The target is the N-terminal domain of a Bacteroidota ATP synthase F1 delta/epsilon subunit: MKITVLTPEKEIFRGNVTSTKLPGVDGKFQILNQHGPLVAALASGSVQIVTGEGDFSYWNAKENAIQVANEVGKQIQFNISTGFVEVLNNEISLLVQGYSSL

The starting binder is a nanobody, numbered sequentially along its chain: QVQLVESGGGSVQAGGSLRLSCAASGYTYSIRYIAWFRQAPGKGDERVAVIFRPGGLINYADSVKGRFTISQDNAKNTVYLQMNSLKPEDTALYYCASSTSLKGLFEPQNWGQGTQVTVSS

Co-folded model of the target and the binder:
């Protein structure tokens, strides 16, 4: 399952994932492979991603550049102030604002 | 299919204010965001403000933050851009854009024709 993580200004992560945990307005929830269509508003909280097979790209703020890595099963976690998620055709589009690394 | 029509442009002295309107029609229930862009003479497009439908998330470009305010009236399917403390560098063709998907956040699917804003010193 592919995820694209966006801020209003830029894409900050793209890659295959096996699990995505999100802070929904009604509570935490998880998106796994073959999840049906979804649009949900997100609250302040933690986003947790587990990487799958293949390369992933991320915004490296220290280098001011997109970096590419390949680490299967890596846990990536960050906080957000608000956002929303769209799941369609086995793809996750995640819009976040106020994000921070842990 | 979504149609976008802008209004409210005009000429104003520096320090003045204008309010732009973007009226949406057609299949508006599927819109994920509506954004305001501007194109100054000899420059590329700049997204100055955006409002997202789920949750009402709003973002501004640094060049207009604190001076411009985006808002929406869902009953009228209209998005507004209140522009205060206008400067000559705000002179541009202002137009709204929309998409039904976050995949198009940087490449909007629908565009209006625009409304001219001219700010004289």
């Amino acid at each position: 399952m592919k995820i694209t993580v966006l801020t209003p200004e830029k894409e900050i992560f793209r890659g295959n994932v096996t699990s995505t945990k999100l802070p929904g307005v009604d509570g935490k929830f998880q998106i796994l492979n073959q999840h049906g269509p979804l649009v949900a508003a997100l609250a302040s909280g933690s986003v947790q991603i587990v990487t799958g097979e293949g390369d992933f790209s991320y915004w490296n703020a220290k280098e001011n550049a997109i970096q590419v890595a390949n680490e299967v099963g890596k846990q990536i976690q960050f906080n957000i102030s608000t956002g929303f998620v769209e799941v369609l055709n086995n793809e996750i589009s995640l819009l976040v604002q106020g994000y921070s690394s842990l | 299919q979504v149609q976008l029509v802008e209004s409210g442009g005009g000429s104003v002295q520096a320090g003045g204010s204008l309010r732009l309107s973007c009226a949406a029609s057609g299949y508006t229930y599927s819109i994920r965001y509506i954004a305001w862009f501007r194109q100054a003479p000899g420059k590329g497009d700049e997204r100055v403000a955006v409002i997202f439908r789920p949750g009402g998330l709003i973002n501004y470009a640094d060049s207009v933050k604190g001076r411009f305010t985006i808002s929406q009236d869902n009953a009228k399917n209209t998005v507004y851009l209140q522009m205060n403390s206008l400067k000559p560098e705000d002179t541009a063709l202002y137009y709204c854009a929309s998409s039904t998907s976050l995949k198009g956040l940087f490449e909007p699917q629908n565009w209006g024709q625009g409304t001219q804003v001219t700010v004289s010193s």

The site is mostly a face of β-strands. Target residues V39, F84 and L95 form a hydrophobic patch, with acidic E86 and E91 nearby and a loop carrying P8 and E9 alongside. Every structure here is computed, and every gain, loss or tie in binding is an estimate, not a measurement. Each mutant is compared with its parent, the best design so far.

## Mutant 1: P54I/L57S/I58S/S101Y

In the binder's CDR2, P54 rests on target V39 and F84, L57 lies against T82 and Q97, and I58 grazes Q97. In CDR3, S101 just reaches target E86.

The mutant is predicted to bind much more weakly, and no reliable pose emerges. Serine may leave too little side chain at 57, but any of the four substitutions could contribute.

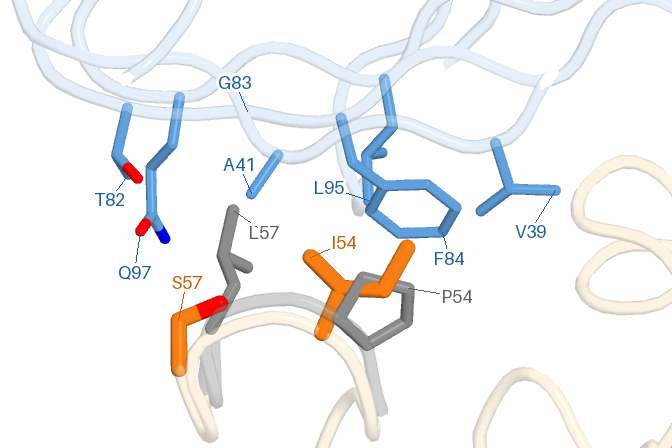
P54I and L57S overlaid on the parent's pose near target V39, T82 and F84, with old side chains gray, new ones orange and target residues blue. Each close-up shows one of several predicted models, with close polar atoms joined by dashes; only those that persist from model to model count as bonds in the text.

## Mutant 2: R32S/F52L/L57E/L102Q

Binder R32, in CDR1, touches target V39 and F84 and forms a salt bridge with E86. F52 and L102 both cover target F84 and L95, L102 also meets S93, and L57 sits by T82 and Q97.

Predicted binding is far weaker, with no dependable placement. Removing a charge pair while making two leucines polar plausibly costs too much.

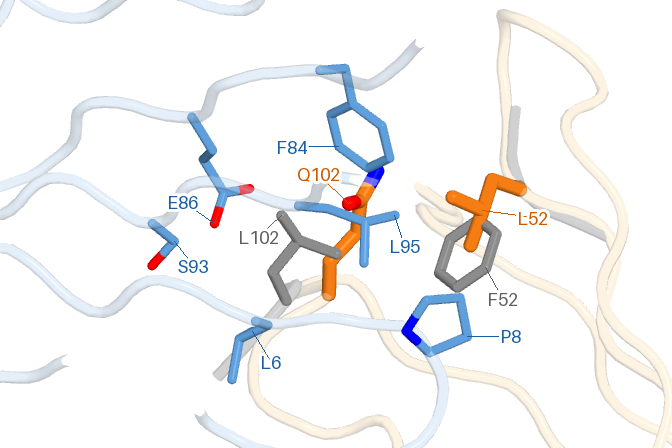
L102Q and F52L overlaid on the parent's pose beside target F84 and L95.

## Mutant 3: R32H/L57P/L105Y/F106Y

Along with R32's salt bridge and L57's packing, this set alters the grip on the target's loop: binder L105 touches L6 and P8, and F106 spans P8, E9 and K10.

This combination is predicted to bind more weakly. Its pose is uncertain, so contacts cannot tell us why, though histidine is shorter than arginine and usually uncharged.

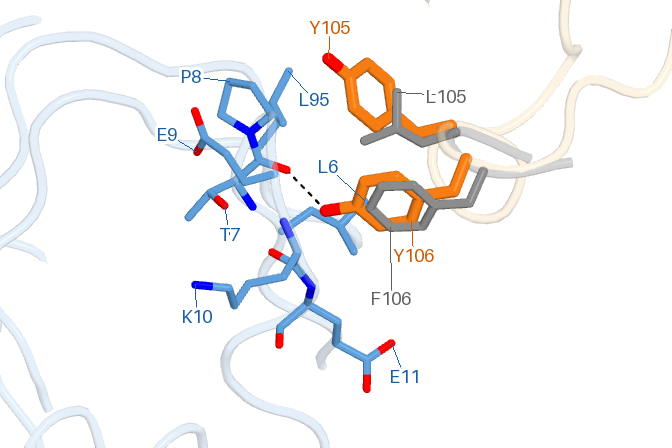
F106Y and L105Y beside target L6, P8, E9 and K10.

## Mutant 4: F52Y/L57Y/S101T/L102T

Binder F52 and L102 share target F84 and L95, L57 contacts T82 and Q97, and S101 skims E86.

The prediction is much weaker binding, without a trustworthy pose. Three hydrophobic residues acquire hydroxyl groups, which may be costly to bury without hydrogen-bond partners.

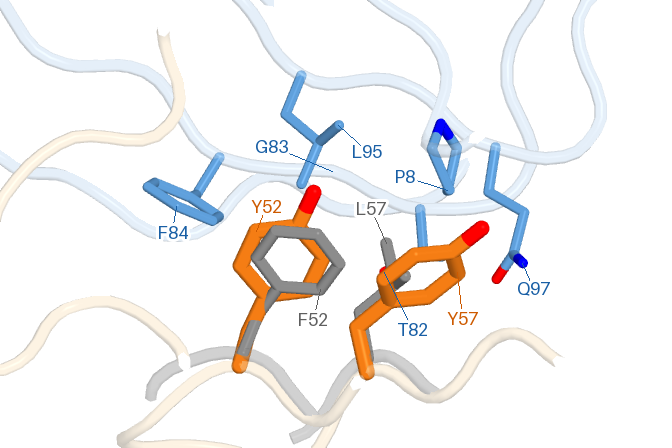
L57Y and F52Y overlaid on the parent's pose near target T82, F84 and L95.

## Mutant 5: L57I/G104L

Binder L57 leans on target T82 and Q97, while G104 makes no lasting contact.

The pair is predicted to bind more tightly and becomes the parent. I57 keeps target T82 and trades Q97 for G83 and L95, so its branched shape may fit the hydrophobic patch better. L104 still has no stable contact but could influence the shape of CDR3. Either substitution might account for the gain.

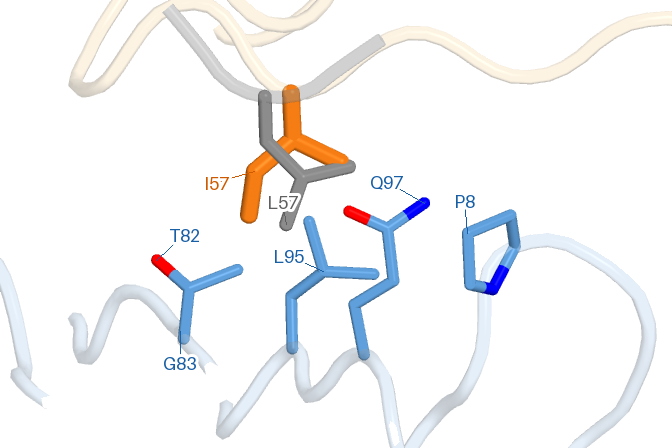
L57I among target T82, G83, L95 and Q97.

## Mutant 6: L102G

In the new parent, binder L102 sits against target F84 and S93.

With this one change, the nanobody is predicted to bind much more weakly and has no well-defined pose. Glycine removes the side chain and loosens the backbone, suggesting that leucine anchors CDR3 on the strands.

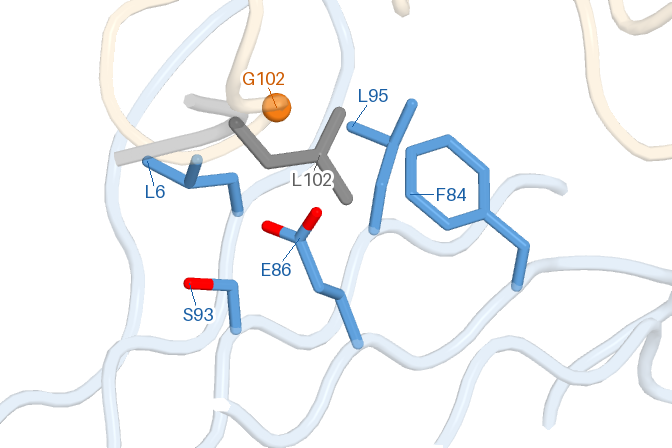
L102G near target F84, S93 and L95.

## Mutant 7: K103R

Binder K103 touches target T4 and forms a salt bridge with E91.

Predicted binding is essentially unchanged, and the parent stays. R103 makes both of the same contacts, so either long, positive side chain appears to serve here.

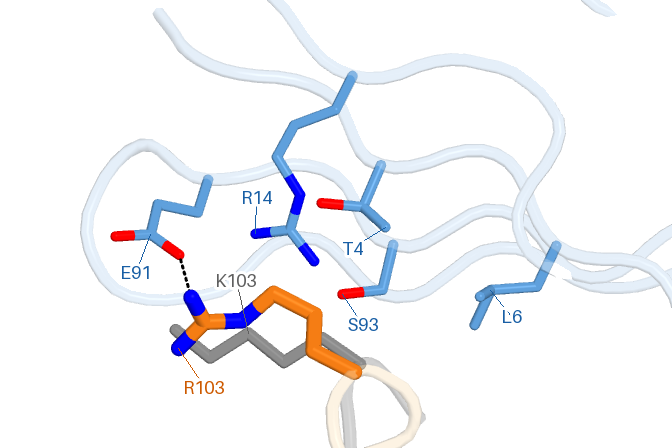
K103R beside target T4 and E91.

## Mutant 8: R32Y/L102M/L105D/F106G

Binder R32 pairs with target E86, and L102 meets F84 and S93. L105 touches target P8, while F106 covers L6, P8, E9 and K10.

The mutant is expected to bind far more weakly, and its position is unresolved. Likely costs include the lost positive charge, the missing aromatic ring at 106 and an aspartate placed by the acidic loop.

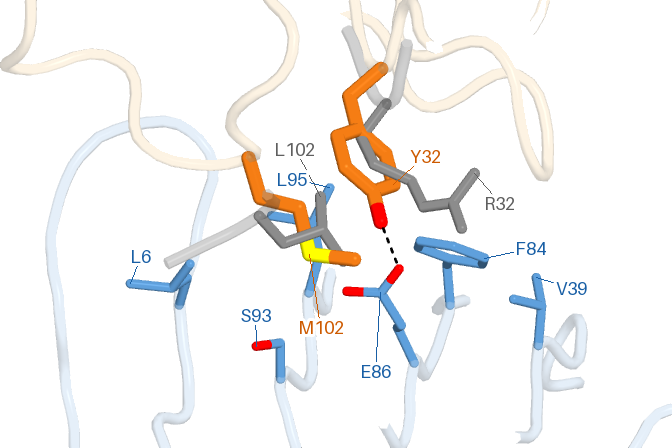
L102M and R32Y near target V39, F84 and E86.

## Mutant 9: P54I

Binder P54 now contacts only target F84.

Isoleucine is predicted to bind more tightly and is carried forward. I54 retains target F84 and adds V39 and A41, probably because it reaches farther across the hydrophobic surface than proline's compact ring. The same substitution appeared in mutant 1, a reminder that a group's result says little about each member.

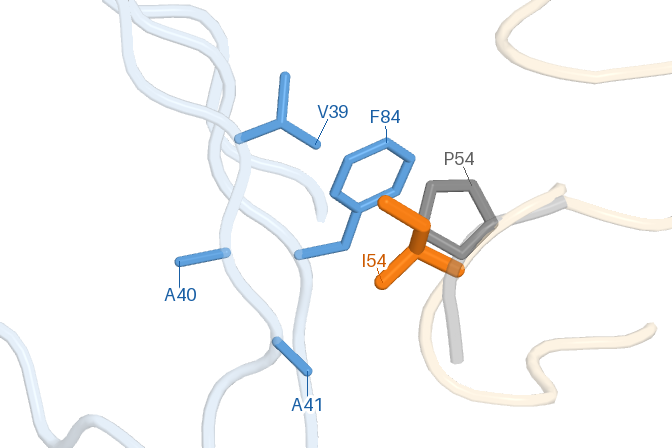
P54I beside target V39, A41 and F84.

## Mutant 10: R32G

Binder R32 lies against target E86 and makes a salt bridge with it.

Binding is predicted to be much weaker. G32 has no persistent contact, and binder I54 loses target A41, although I57 picks up Q97. The arginine likely supplies both a charge pair and support for neighboring packing.

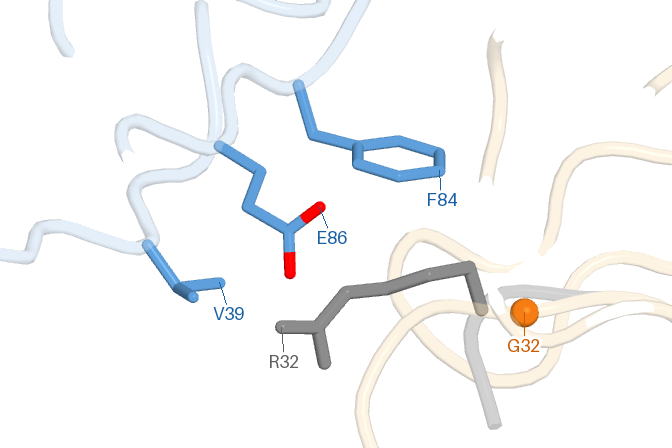
R32G near target V39, F84 and E86.

## Mutant 11: I58Y/T100S/K103N/F106L

Binder I58 and T100 only brush target Q97 and E86, respectively. K103 touches target T4 and pairs with E91, and F106 covers L6 and P8 through K10.

These four are predicted to bind much more weakly, with no convincing pose. Asparagine cannot form the salt bridge and leucine offers less surface than phenylalanine, but neither effect is isolated.

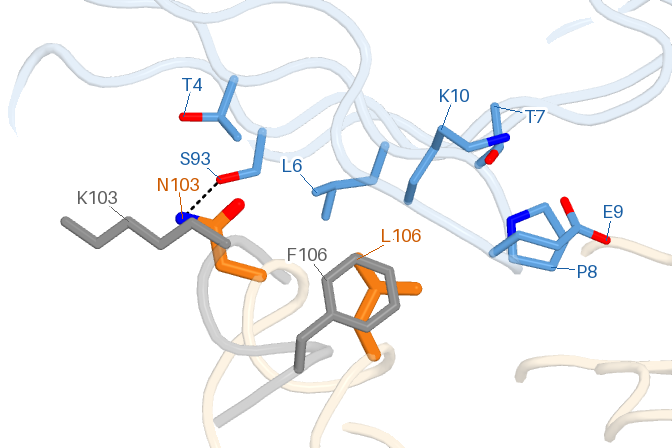
F106L and K103N near target T4, P8, E9 and K10.

## Mutant 12: T100S/K103R

Binder T100 has marginal contact with target E86, while K103 engages T4 and E91.

Predicted binding weakens sharply, and the pose becomes unreliable. K103R was neutral in an earlier parent, which casts suspicion on T100S. The contacts do not explain the drop; threonine's methyl group may help organize CDR3.

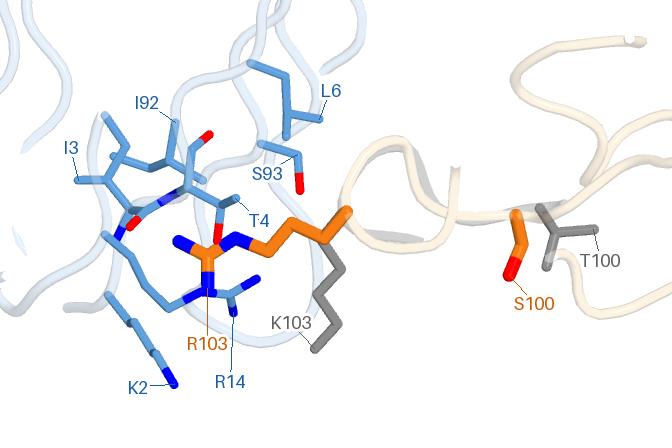
K103R and T100S overlaid on the parent's pose, with target T4, L6 and S93.

## Mutant 13: R32K/I54Q/I57L/T100A

Binder R32 pairs with target E86, which T100 grazes. I54 covers target V39, A41 and F84, and I57 meets T82, G83 and L95.

The result is far weaker predicted binding and no settled pose. Glutamine seems poorly suited to three nonpolar neighbors, and lysine may not reproduce arginine's geometry, though all four changes remain suspects.

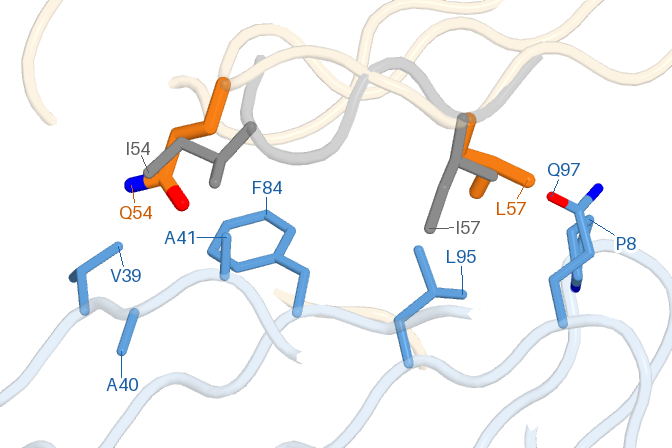
I57L and I54Q overlaid on the parent's pose near target V39, A41, F84 and L95.

## Mutant 14: R32H/N59D/T100S/S101G

Binder R32 bridges to target E86, with T100 and S101 at the edge of contact. N59 rests on target P8 and hydrogen-bonds to E9.

This mutant is predicted to bind much more weakly. H32 still touches target E86, but a hydrogen bond replaces the salt bridge. D59 keeps P8 while putting a negative charge close to E9, and S100 and G101 make no consistent contact. A poorer charge match to both glutamates is a plausible cause.

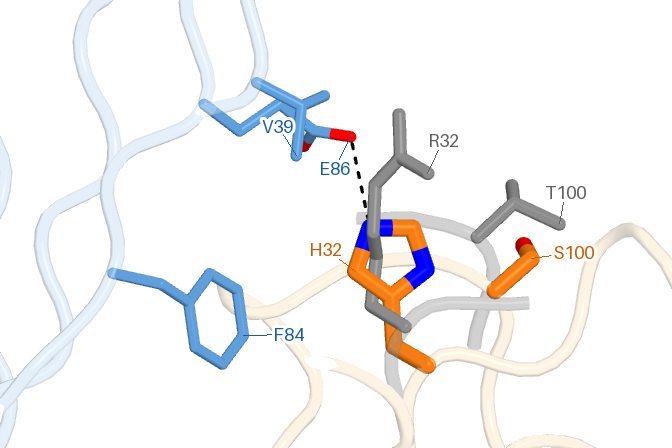
R32H and T100S near target F84 and E86.

## Mutant 15: I54V/I57M/K103R/L104Y

Binder I54 sits on target V39, A41 and F84, and I57 on T82, G83 and L95. K103 contacts target T4 and E91, while L104 has no regular partner.

The set is predicted to bind more tightly and becomes the parent. V54 preserves all three contacts, and the longer M57 adds target Q97. R103 keeps its salt bridge but leaves T4, and Y104 makes no stable contact. Binder S101 and the backbone of L102 both gain hydrogen bonds to target E86. Broader packing and a better-seated CDR3 could each contribute.

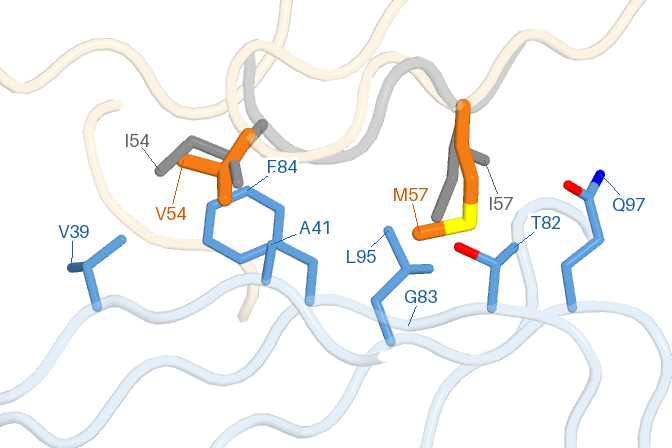
I57M and I54V among target V39, A41, T82, F84, L95 and Q97.

## Mutant 16: Y104L

Binder Y104 has no sustained contact with the target.

Restoring leucine is predicted to weaken binding greatly. L104 also lacks stable contacts, yet three are lost elsewhere: binder V54 with target A41, M57 with G83, and S101's hydrogen bond with E86. In this parent, tyrosine seems to act indirectly, perhaps by holding CDR3 in shape.

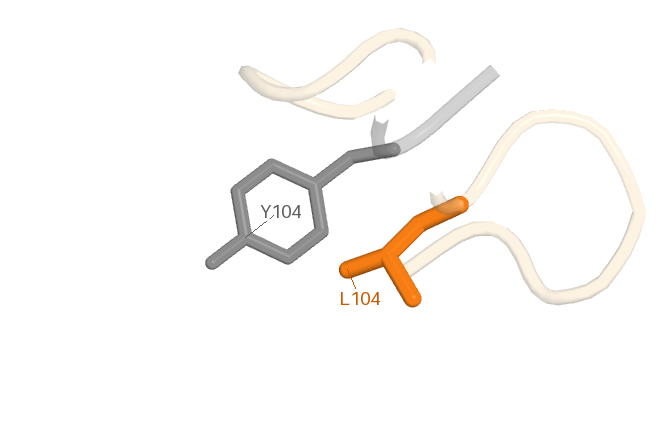
Y104L, with no target residue close enough to draw.

## Mutant 17: R53T

Binder R53, in CDR2, makes no enduring contact with the target.

The mutant is predicted to bind about as well as the parent, which is retained. T53 likewise has no steady partner, and binder R32 loses its packing against target E86 but keeps the salt bridge. Position 53 appears to tolerate this change.

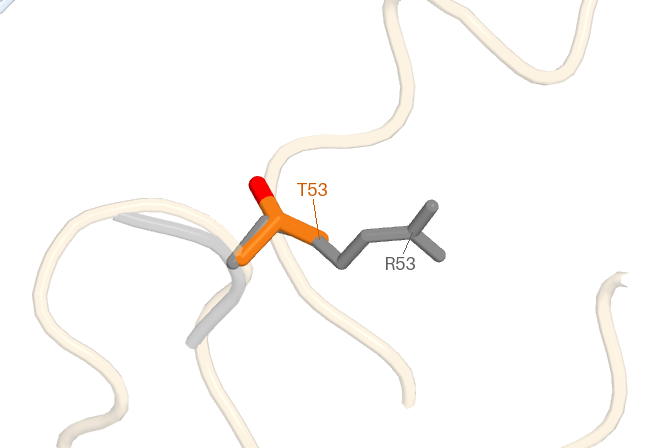
R53T, with no target residue near enough to show.

## Mutant 18: R32K/I58V/L102D/F106Y

Binder R32 touches target F84 and pairs with E86, and I58 skims Q97. L102 covers target F84, S93 and L95, with a backbone hydrogen bond to E86. F106 spans target P8 through K10.

Much weaker binding is predicted, with no credible pose. Aspartate at 102 would put a negative charge on the hydrophobic patch beside E86, a likely liability, though it is not tested alone.

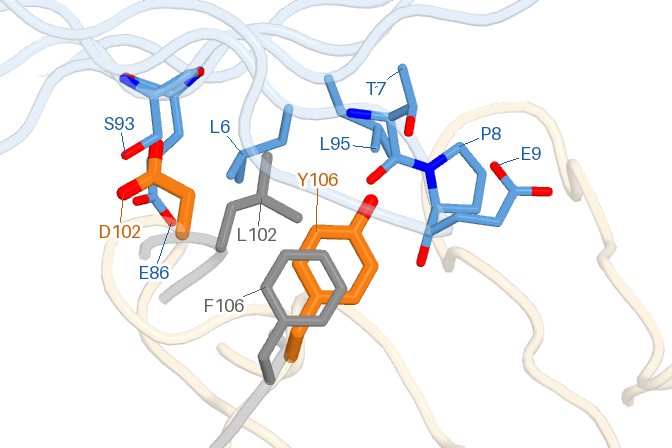
F106Y and L102D overlaid on the parent's pose near target P8, E9, E86 and L95.

## What this target wants

The best design is mutant 15, which carries P54V/L57M/K103R/G104Y relative to the start: QVQLVESGGGSVQAGGSLRLSCAASGYTYSIRYIAWFRQAPGKGDERVAVIFRVGGMINYADSVKGRFTISQDNAKNTVYLQMNSLKPEDTALYYCASSTSLRYLFEPQNWGQGTQVTVSS

It is predicted to bind much more tightly than the starting nanobody, with moderate confidence in the modelled interface.

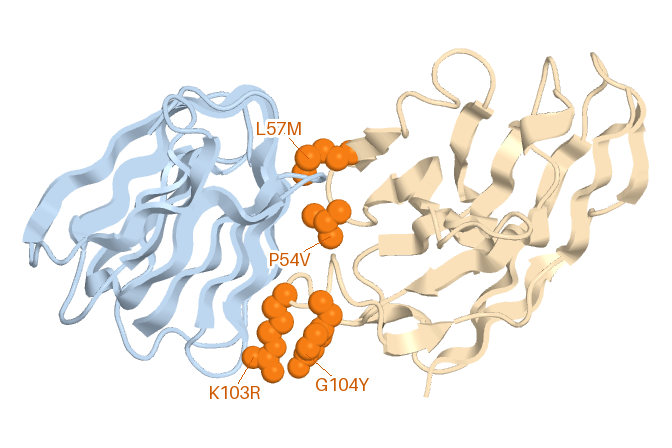
The final complex, with the target pale blue, the binder pale orange and side chains that differ from the start as orange spheres.

The predictions favor hydrophobic coverage of the strands: valine or isoleucine at binder position 54 over target V39, A41 and F84, methionine or isoleucine at 57 over T82, G83 and L95, and leucine at 102 on F84, S93 and L95.

Around that patch, they favor arginine at binder position 32 for target E86 and arginine or lysine at 103 for E91, with binder S101 and the 102 backbone also hydrogen-bonding to E86. The target's P8 loop is held by binder F52, N59, L105, F106 and framework R47, none of which is tested alone. Tyrosine is preferred to leucine at 104 despite having no stable target contact.

The predictions argue most directly against glycine at 32 or 102. Grouped substitutions also suggest avoiding polar residues on the hydrophobic patch, acids near the target's glutamates, and changes to binder T100.